# Mutating a minibinder against the endoribonuclease YbeY

The starting design was a 63-residue minibinder lying across strands, loops and helices of its target, the endoribonuclease YbeY from Actinomycetota. All structures and binding outcomes here came from computer prediction, and none was measured.

Target sequence: MNVFLADEQSSPVDVSEIIPLAEHVMRMEQLPEESEVAIVLIDNAEMARYNELYMGKEGPTDVLSFPIEDGRPGEPPQRDPEGPPVNLGDIFIAPDVVRANAERSGTDFQGELALMVVHGMLHLLGWDHQGDADAERMEARERDLLAVVGRTRP

Starting design: GDFKIILDPERKEIEVSVRGEQIKIRSPLISEEQMEKLAEKIRKFLEKYDDLKELPRFLFKSP

The two are predicted to dock like this:
């Protein structure tokens, strides 16, 4: 499993759990061993630029996902033996948005950050939460994945 | 429709232009093969909808 982590913003963030958590998600979702994902921490201005341009919403959001592979829950992408490793795509996280949300909710910032990683990765794998049943399944999966790092779902 | 898709494998970027408006999409791990496949998806979308403003919603997921 190959996790690319880049911190492109200036606020202090303890990133020590991000790579192990992402690797765990990829193993639990049964991806090929050399599968790849990019996780990029960006500032609020860059996130607002993406969120406004791409989603038509003002201001930054906490997480955006850019899928490269076309997966579905329980149907992970298969590697073409002649091609490159499976690339799930990119997860952009704005830690200052996550921090503000945690303060507003009275929750732990590092727990909210871990949820953004898991949530973003499940979106790259084709999970969604548009219907109530889908939301319950995705939230249950998020709880299971977070438990490996000793966390509950915030 | 008049659109242009430019691939930059060294920068890991795809530039899409429609009628003088443009977006750039950077994906840190994208291979040249994956970039070509993504460009084909974008081309098919633009041939059908001819609308740069809706393209990112086709490509990105939000919470």
């Amino acid at each position: 499993m190959n996790v690319f982590l880049a911190d492109e913003q200036s606020s202090p963030v303890d990133v020590s759990e991000i790579i192990p958590l992402a690797e765990h998600v990829m193993r639990m979702e049964q991806l090929p061993e050399e599968s790849e994902v990019a996780i990029v921490l960006i500032d609020n201005a860059e996130m607002a630029r993406y969120n406004e341009l791409y989603m038509g919403k003002e201001g930054p959001t906490d997480v955006l996902s850019f899928p490269i592979e076309d997966g579905r829950p329980g149907e992970p992408p298969q590697r073409d033996p002649e091609g490159p490793p499976v690339n799930l795509g990119d997860i952009f996280i704005a830690p200052d948005v996550v921090r503000a949300n945690a303060e507003r909710s009275g929750t732990d910032f590092q727990g909210e950050l871990a949820l953004m990683v898991v949530h973003g990765m499940l979106h790259l794998l084709g999970w969604d939460h548009q219907g109530d049943a889908d939301a319950e399944r995705m939230e249950a999966r998020e709880r299971d994945l977070l438990a490996v790092v000793g966390r509950t779902r915030p | 429709g008049d659109f242009k898709i430019i691939l930059d494998p060294e920068r890991k970027e795809i530039e899409v232009s429609v009628r003088g408006e443009q977006i750039k999409i950077r994906s840190p791990l994208i291979s040249e093969e994956q970039m070509e496949k993504l460009a084909e998806k974008i081309r098919k979308f633009l041939e059908k909808y001819d609308d740069l403003k809706e393209l990112p919603r086709f490509l990105f997921k939000s919470p």

The binder's third strand ran past target L53, Y54, F66 and D90, and the following loop rested on target F4 and E36 to A38. Its first helix reached target F66, D70 and the loop around P84. The second helix and tail lay against target Y54, M55, V63, S65 to P67 and H123. Each candidate was a single mutation of the running best, which began as this design.

## 1. E to F at position 33

Binder E33, in the first helix, sat close to the like charge of target D80. With phenylalanine there, predicted affinity rose, and this became the running best. F33 lay against target G83 and P84, although binder R26 lost its salt bridge to target E8 and binder L29 its contact with target E36. The mutation probably both relieved repulsion and gave the target loop a flat, nonpolar partner.

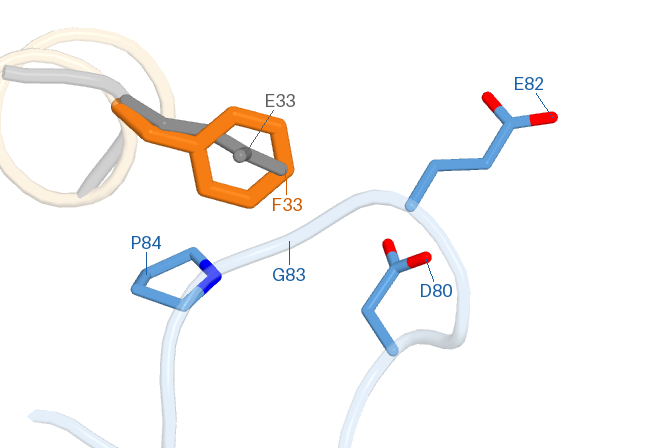
E to F at position 33 near target D80, G83 and P84, with the old side chain gray, the new one orange and target residues blue. Only one of the repeated predictions is pictured each time, with dashes for its possible hydrogen bonds; the text goes by what most predictions agree on, which may be fewer bonds.

## 2. P to L at position 28

Binder P28, in the loop after the third strand, rested on target F4 and A38. Leucine was predicted to impair binding severely. The variant could not be placed reliably, leaving no new contacts to interpret. Proline restricts the backbone, and the loop may have depended on that shape.

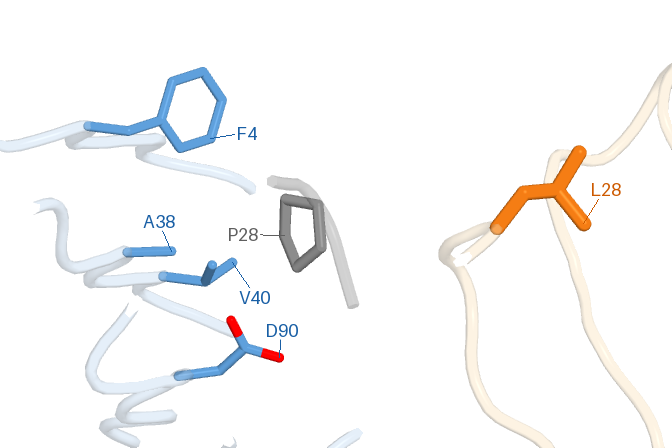
P to L at position 28, laid onto the earlier design's pose, with target F4, A38, V40 and D90.

## 3. I to M at position 25

On the third strand, binder I25 leaned against target F66. Methionine made the modelled interaction far weaker, and no dependable pose emerged. Isoleucine's branched side chain suits a strand, and the more flexible methionine may have supported both the strand and the contact less well.

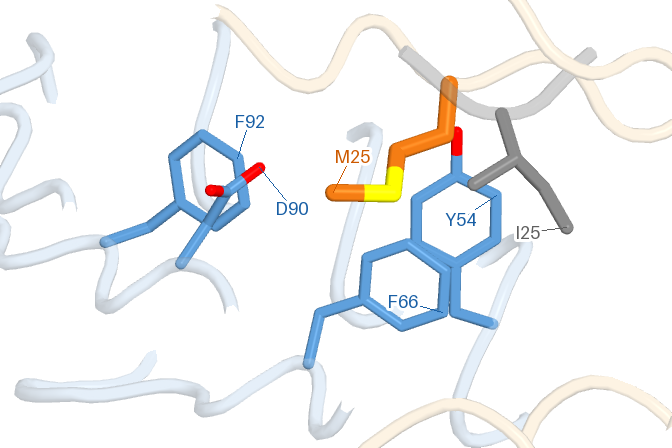
I to M at position 25, with target Y54, F66, D90 and F92.

## 4. K to T at position 61

In the tail, binder K61 made a backbone-to-backbone hydrogen bond with target S65 and touched target P67 and H123. Predicted affinity fell with threonine. T61 hydrogen-bonded to the backbone of target H123 in place of those contacts. The shorter side chain probably could not cover the surface that lysine's long stem had.

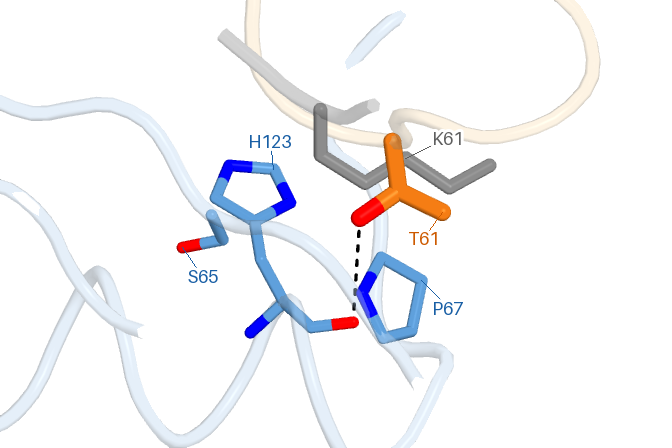
K to T at position 61, with target S65, P67 and H123.

## 5. S to G at position 62

Binder S62, next along the tail, touched target M55. Glycine was predicted to improve binding greatly and was carried forward alongside F33. The G62 backbone hydrogen-bonded to target H123, while binder P63 shifted from target V63 to T61. Glycine allows backbone angles that other residues disfavor, which likely let the tail settle into a better path.

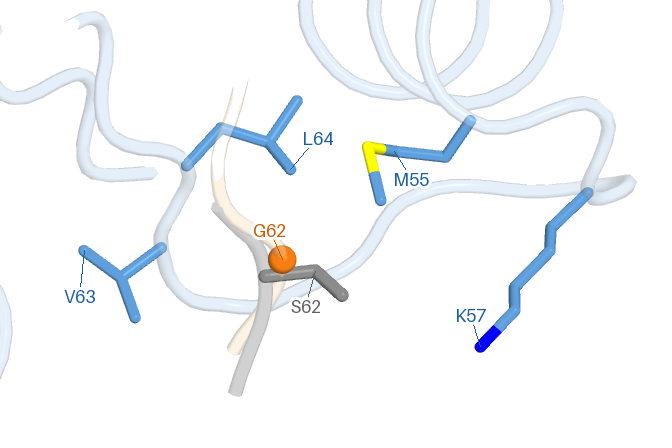
S to G at position 62, with target M55, K57, V63 and L64.

## 6. Q to N at position 34

From the first helix, binder Q34 touched target I68, P84 and N87, and hydrogen-bonded to N87 and the backbone of target P85. On changing to asparagine, predicted affinity dropped sharply. No trustworthy pose was found. Asparagine keeps the amide but is one carbon shorter, so it may have fallen short of its partners.

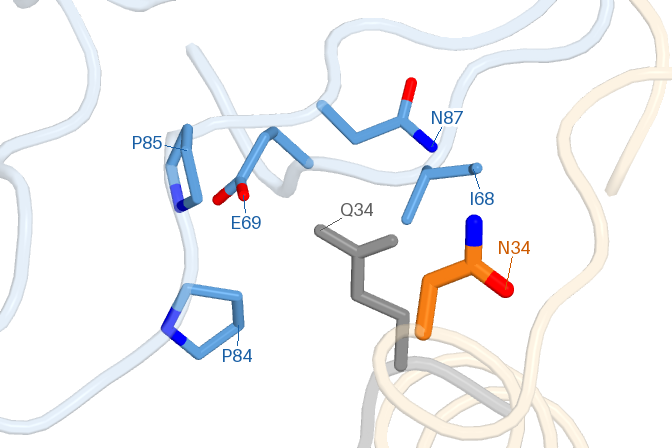
Q to N at position 34, with target I68, E69, P84, P85 and N87.

## 7. P to M at position 28

Here methionine replaced binder P28, the loop residue against target F4 and A38. The modelled interaction became much weaker, again without a reliable placement. Since branched and unbranched hydrophobic replacements fared alike, proline's compact ring or backbone constraint probably mattered more than hydrophobicity.

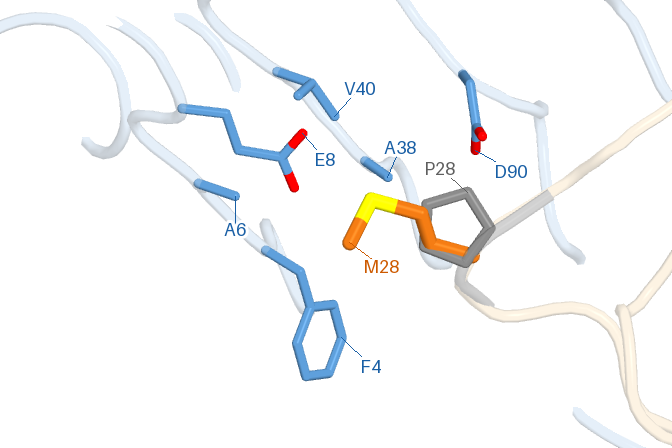
P to M at position 28, with target F4, A6, E8, A38, V40 and D90.

## 8. L to A at position 29

Binder L29, in the same loop, nestled against target F4, V37 and A38. Alanine was predicted to impair binding heavily. A29 only grazed target A38, N87 and D90. Binder P28 moved from target F4 and A38 to F92, and binder S31 left target P84. Removing the hydrophobic bulk seemed to unseat the whole loop.

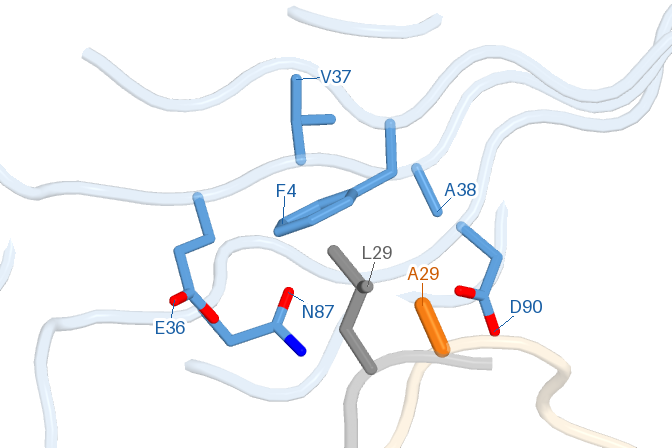
L to A at position 29, with target F4, E36, V37, A38, N87 and D90.

## 9. P to I at position 63

The binder's last residue, P63, touched target T61 and hydrogen-bonded through its backbone to target H129. With isoleucine, predicted affinity fell steeply. I63 merely brushed target S65, and binder R57 lost a contact with target M55. Proline had probably held the chain end in position for that hydrogen bond.

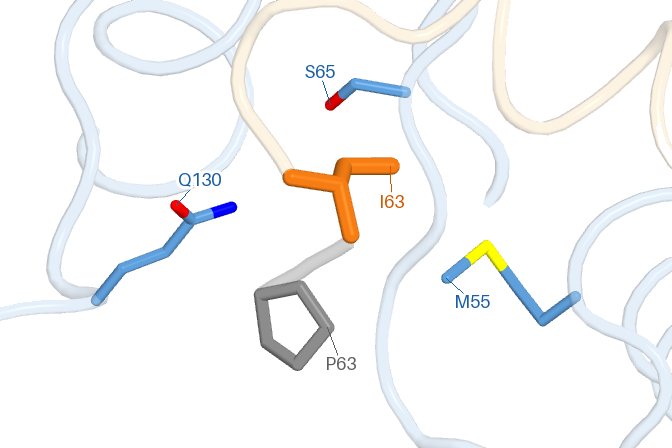
P to I at position 63, with the old binder laid onto the new pose, near target M55, S65 and Q130.

## 10. L to I at position 29

Isoleucine was tried in place of binder L29, which lay against target F4, V37 and A38. Predicted affinity was essentially unchanged, and leucine stayed. I29 kept those partners and added target E36 and N87, while binder P28 traded target A38 for D90. Taken with the alanine result, this suggested that hydrophobic bulk mattered more than exact branching.

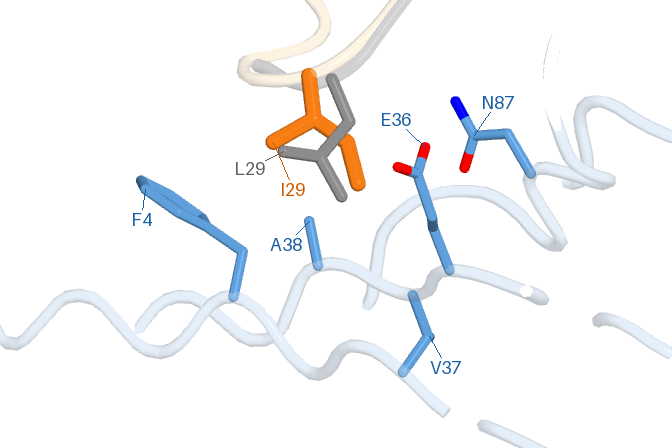
L to I at position 29, with target F4, E36, V37, A38 and N87.

## 11. F to W at position 60

At the start of the tail, binder F60 met the rings of target Y54 and F66. Tryptophan left the modelled interaction about as strong as before and was not adopted. W60 kept both partners and also reached target L64, S65 and F92. The site apparently had room for a larger aromatic, but the wider contact brought no predicted gain.

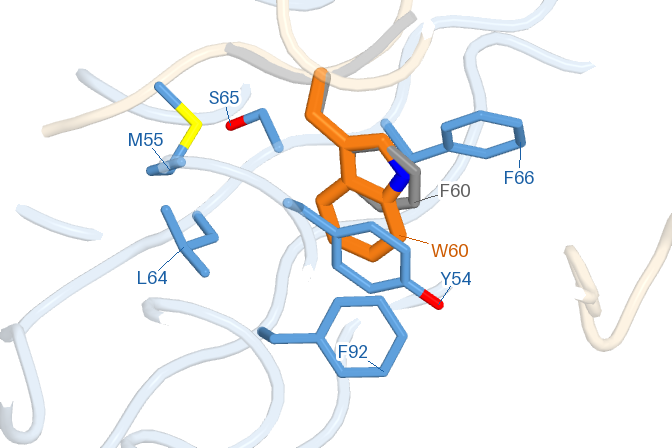
F to W at position 60, with target Y54, M55, L64, S65, F66 and F92.

## 12. L to I at position 59

Binder L59, in the second helix, pressed against target F66. Isoleucine was predicted to impair binding drastically, and the complex could not be modelled with confidence. Although the two are the same size, isoleucine branches next to the backbone, which may have suited neither the helix nor the space beside that ring.

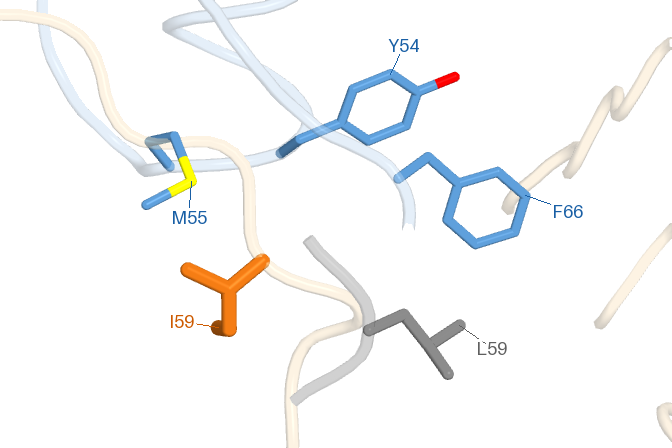
L to I at position 59, laid onto the earlier design's pose, with target Y54, M55 and F66.

## 13. S to F at position 27

On the third strand, binder S27 touched target F66 and hydrogen-bonded to target D90. Predicted affinity plunged with phenylalanine. No credible pose resulted. The mutation removed a hydroxyl suited to aspartate and probably forced a large ring into too small a space.

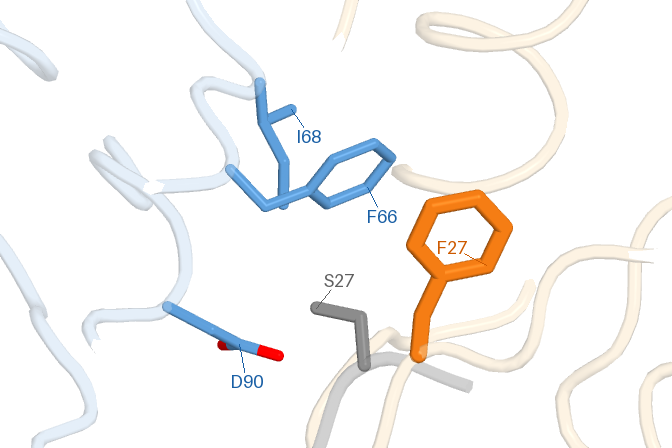
S to F at position 27, with target F66, I68 and D90.

## 14. P to L at position 56

Binder P56, in the second helix, rested on target Y54. With leucine the modelled interaction got stronger, so L56 joined F33 and G62 in the running best. It still touched Y54, while binder K24 lost its backbone hydrogen bond to that tyrosine and binder P28 left target A38. These contacts did not explain the gain, though leucine may have suited the helix or the ring better.

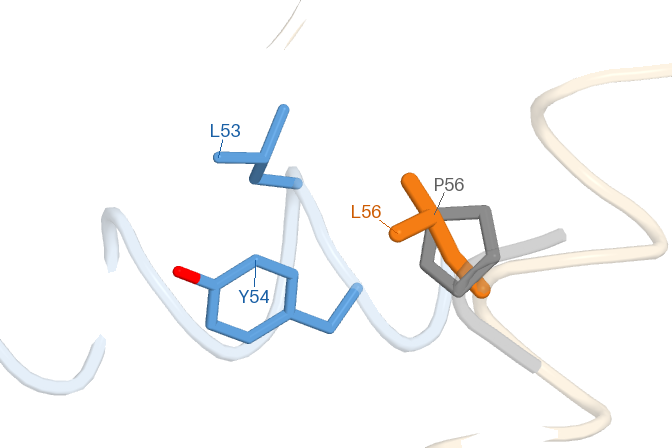
P to L at position 56, with target L53 and Y54.

## 15. P to I at position 63

This mutation was repeated with L56 in place, where binder P63 still touched target T61 and hydrogen-bonded to target H129. Once more it was predicted to impair binding severely. This time I63 lay against target V63 and M116, and binder F60 gained target L64. The new nonpolar contacts apparently could not replace proline's anchoring, as both attempts lost the bond to H129.

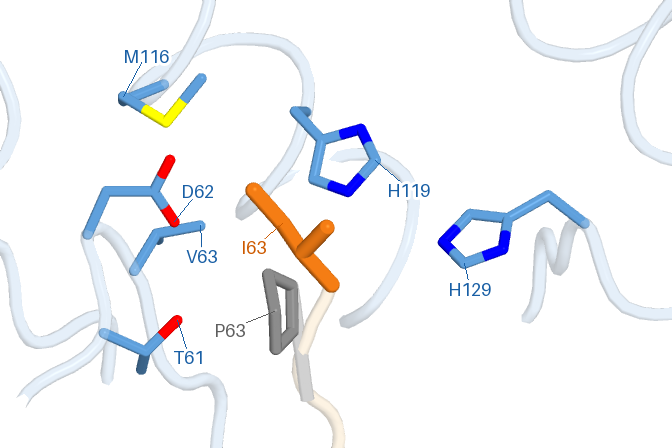
P to I at position 63, with target T61, D62, V63, M116, H119 and H129.

## 16. R to L at position 57

From the second helix, binder R57 hydrogen-bonded to the backbone of target M55. Leucine made little difference to predicted affinity, and arginine was retained. L57 lay against M55 instead. Either the nonpolar contact offset the lost hydrogen bond, or neither contributed much.

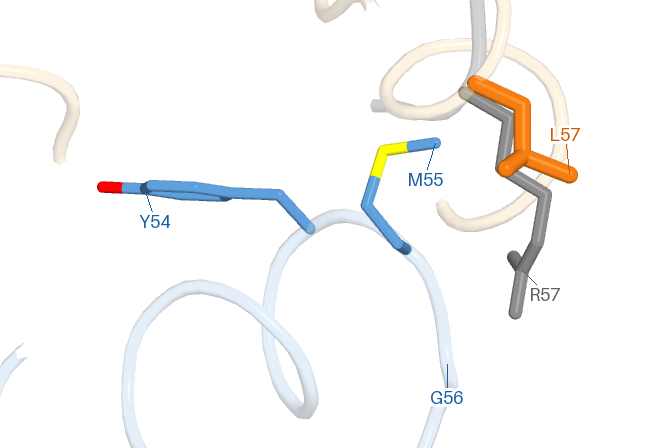
R to L at position 57, with target Y54, M55 and G56.

## 17. Q to M at position 34

Methionine replaced binder Q34, which touched target I68, P84 and N87 and hydrogen-bonded to target P85 and N87. The modelled interaction got far weaker. M34 kept only target I68, which binder I30 now touched too. Methionine offered length without an amide and asparagine an amide without length, so the site probably needed both.

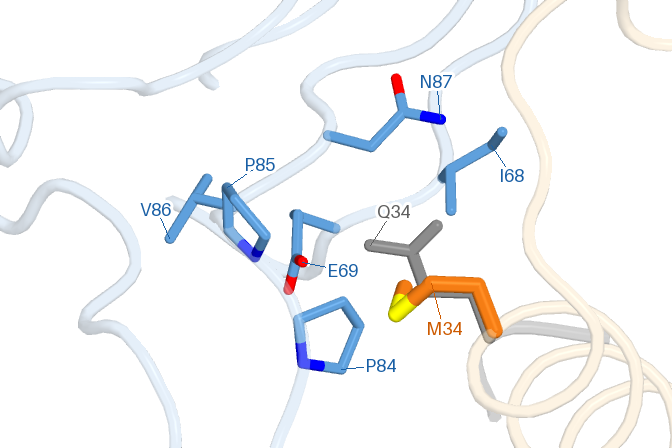
Q to M at position 34, with target I68, E69, P84, P85, V86 and N87.

## 18. F to Q at position 60

Binder F60, against target Y54 and F66, was changed to glutamine. Predicted affinity fell a long way. Q60 touched both rings and target M55, but binder I23 lost target L53, and binder I25 and S27 lost target F66. New contacts from binder P28, I30 and L56 did not compensate. Given that tryptophan was tolerated, a large aromatic here likely helped keep the third strand seated.

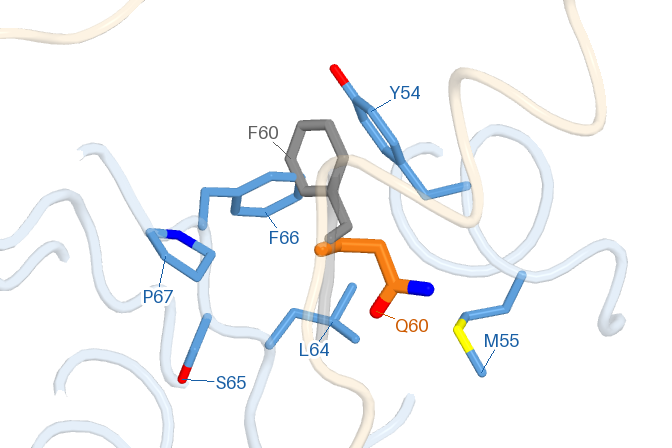
F to Q at position 60, with target Y54, M55, L64, S65, F66 and P67.

## 19. L to P at position 38

Binder L38 reached from the first helix to target F66. Proline was predicted to impair binding profoundly, and no convincing pose was obtained. Within a helix, proline cannot donate the usual backbone hydrogen bond, so it probably distorted the fold as well as removing leucine's contact.

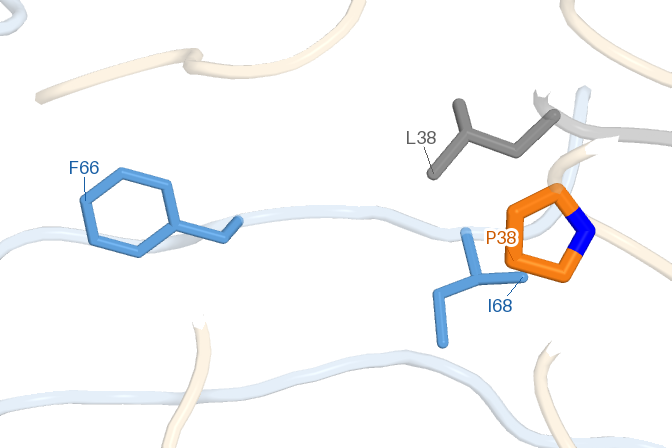
L to P at position 38, with target F66 and I68.

## The final design

Candidate 14 was the best overall, carrying E to F at position 33, S to G at position 62 and P to L at position 56. Its interface was modelled with confidence, and its predicted binding was far stronger than the starting design's.

Final sequence: GDFKIILDPERKEIEVSVRGEQIKIRSPLISEFQMEKLAEKIRKFLEKYDDLKELLRFLFKGP

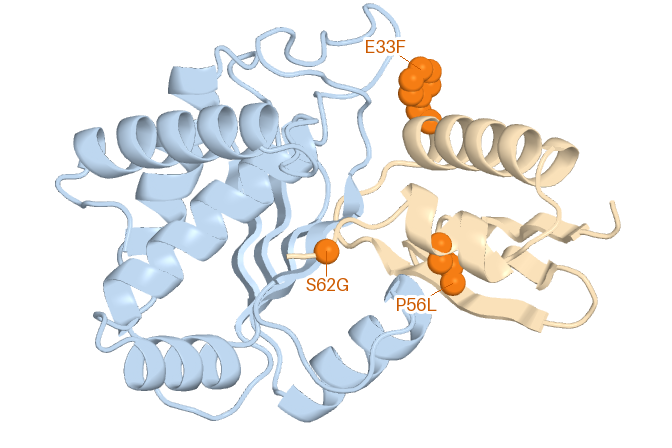
The final complex, with the target pale blue, the binder pale orange and side chains that differ from the start as orange spheres.

## What this target wants from a binder

The predictions favored a close-fitting, mostly hydrophobic cluster around target F66, built from binder I25, L38, L59 and an aromatic at position 60, with the small S27 bonding to target D90. Beside target Y54, leucine was preferred to proline at binder position 56. Target F4, V37 and A38 were best served by binder P28 followed by leucine or isoleucine.

Along the target loop from D80 to N87, the predictions favored phenylalanine over glutamate at binder position 33, and glutamine's reach and amide at 34. In the tail they favored binder K61, G62 and P63, whose backbone hydrogen-bonded to target S65, H123 and H129, respectively. Binder position 57 accepted arginine or leucine.

The changes to avoid, by these predictions, were replacing binder P28 or P63, shortening positions 29, 34 or 61, removing the amide at 34, adding bulk at 27, and putting a polar residue at 60 or proline at 38. Around target F66, even the conservative swaps at binder positions 25 and 59 carried a large predicted cost.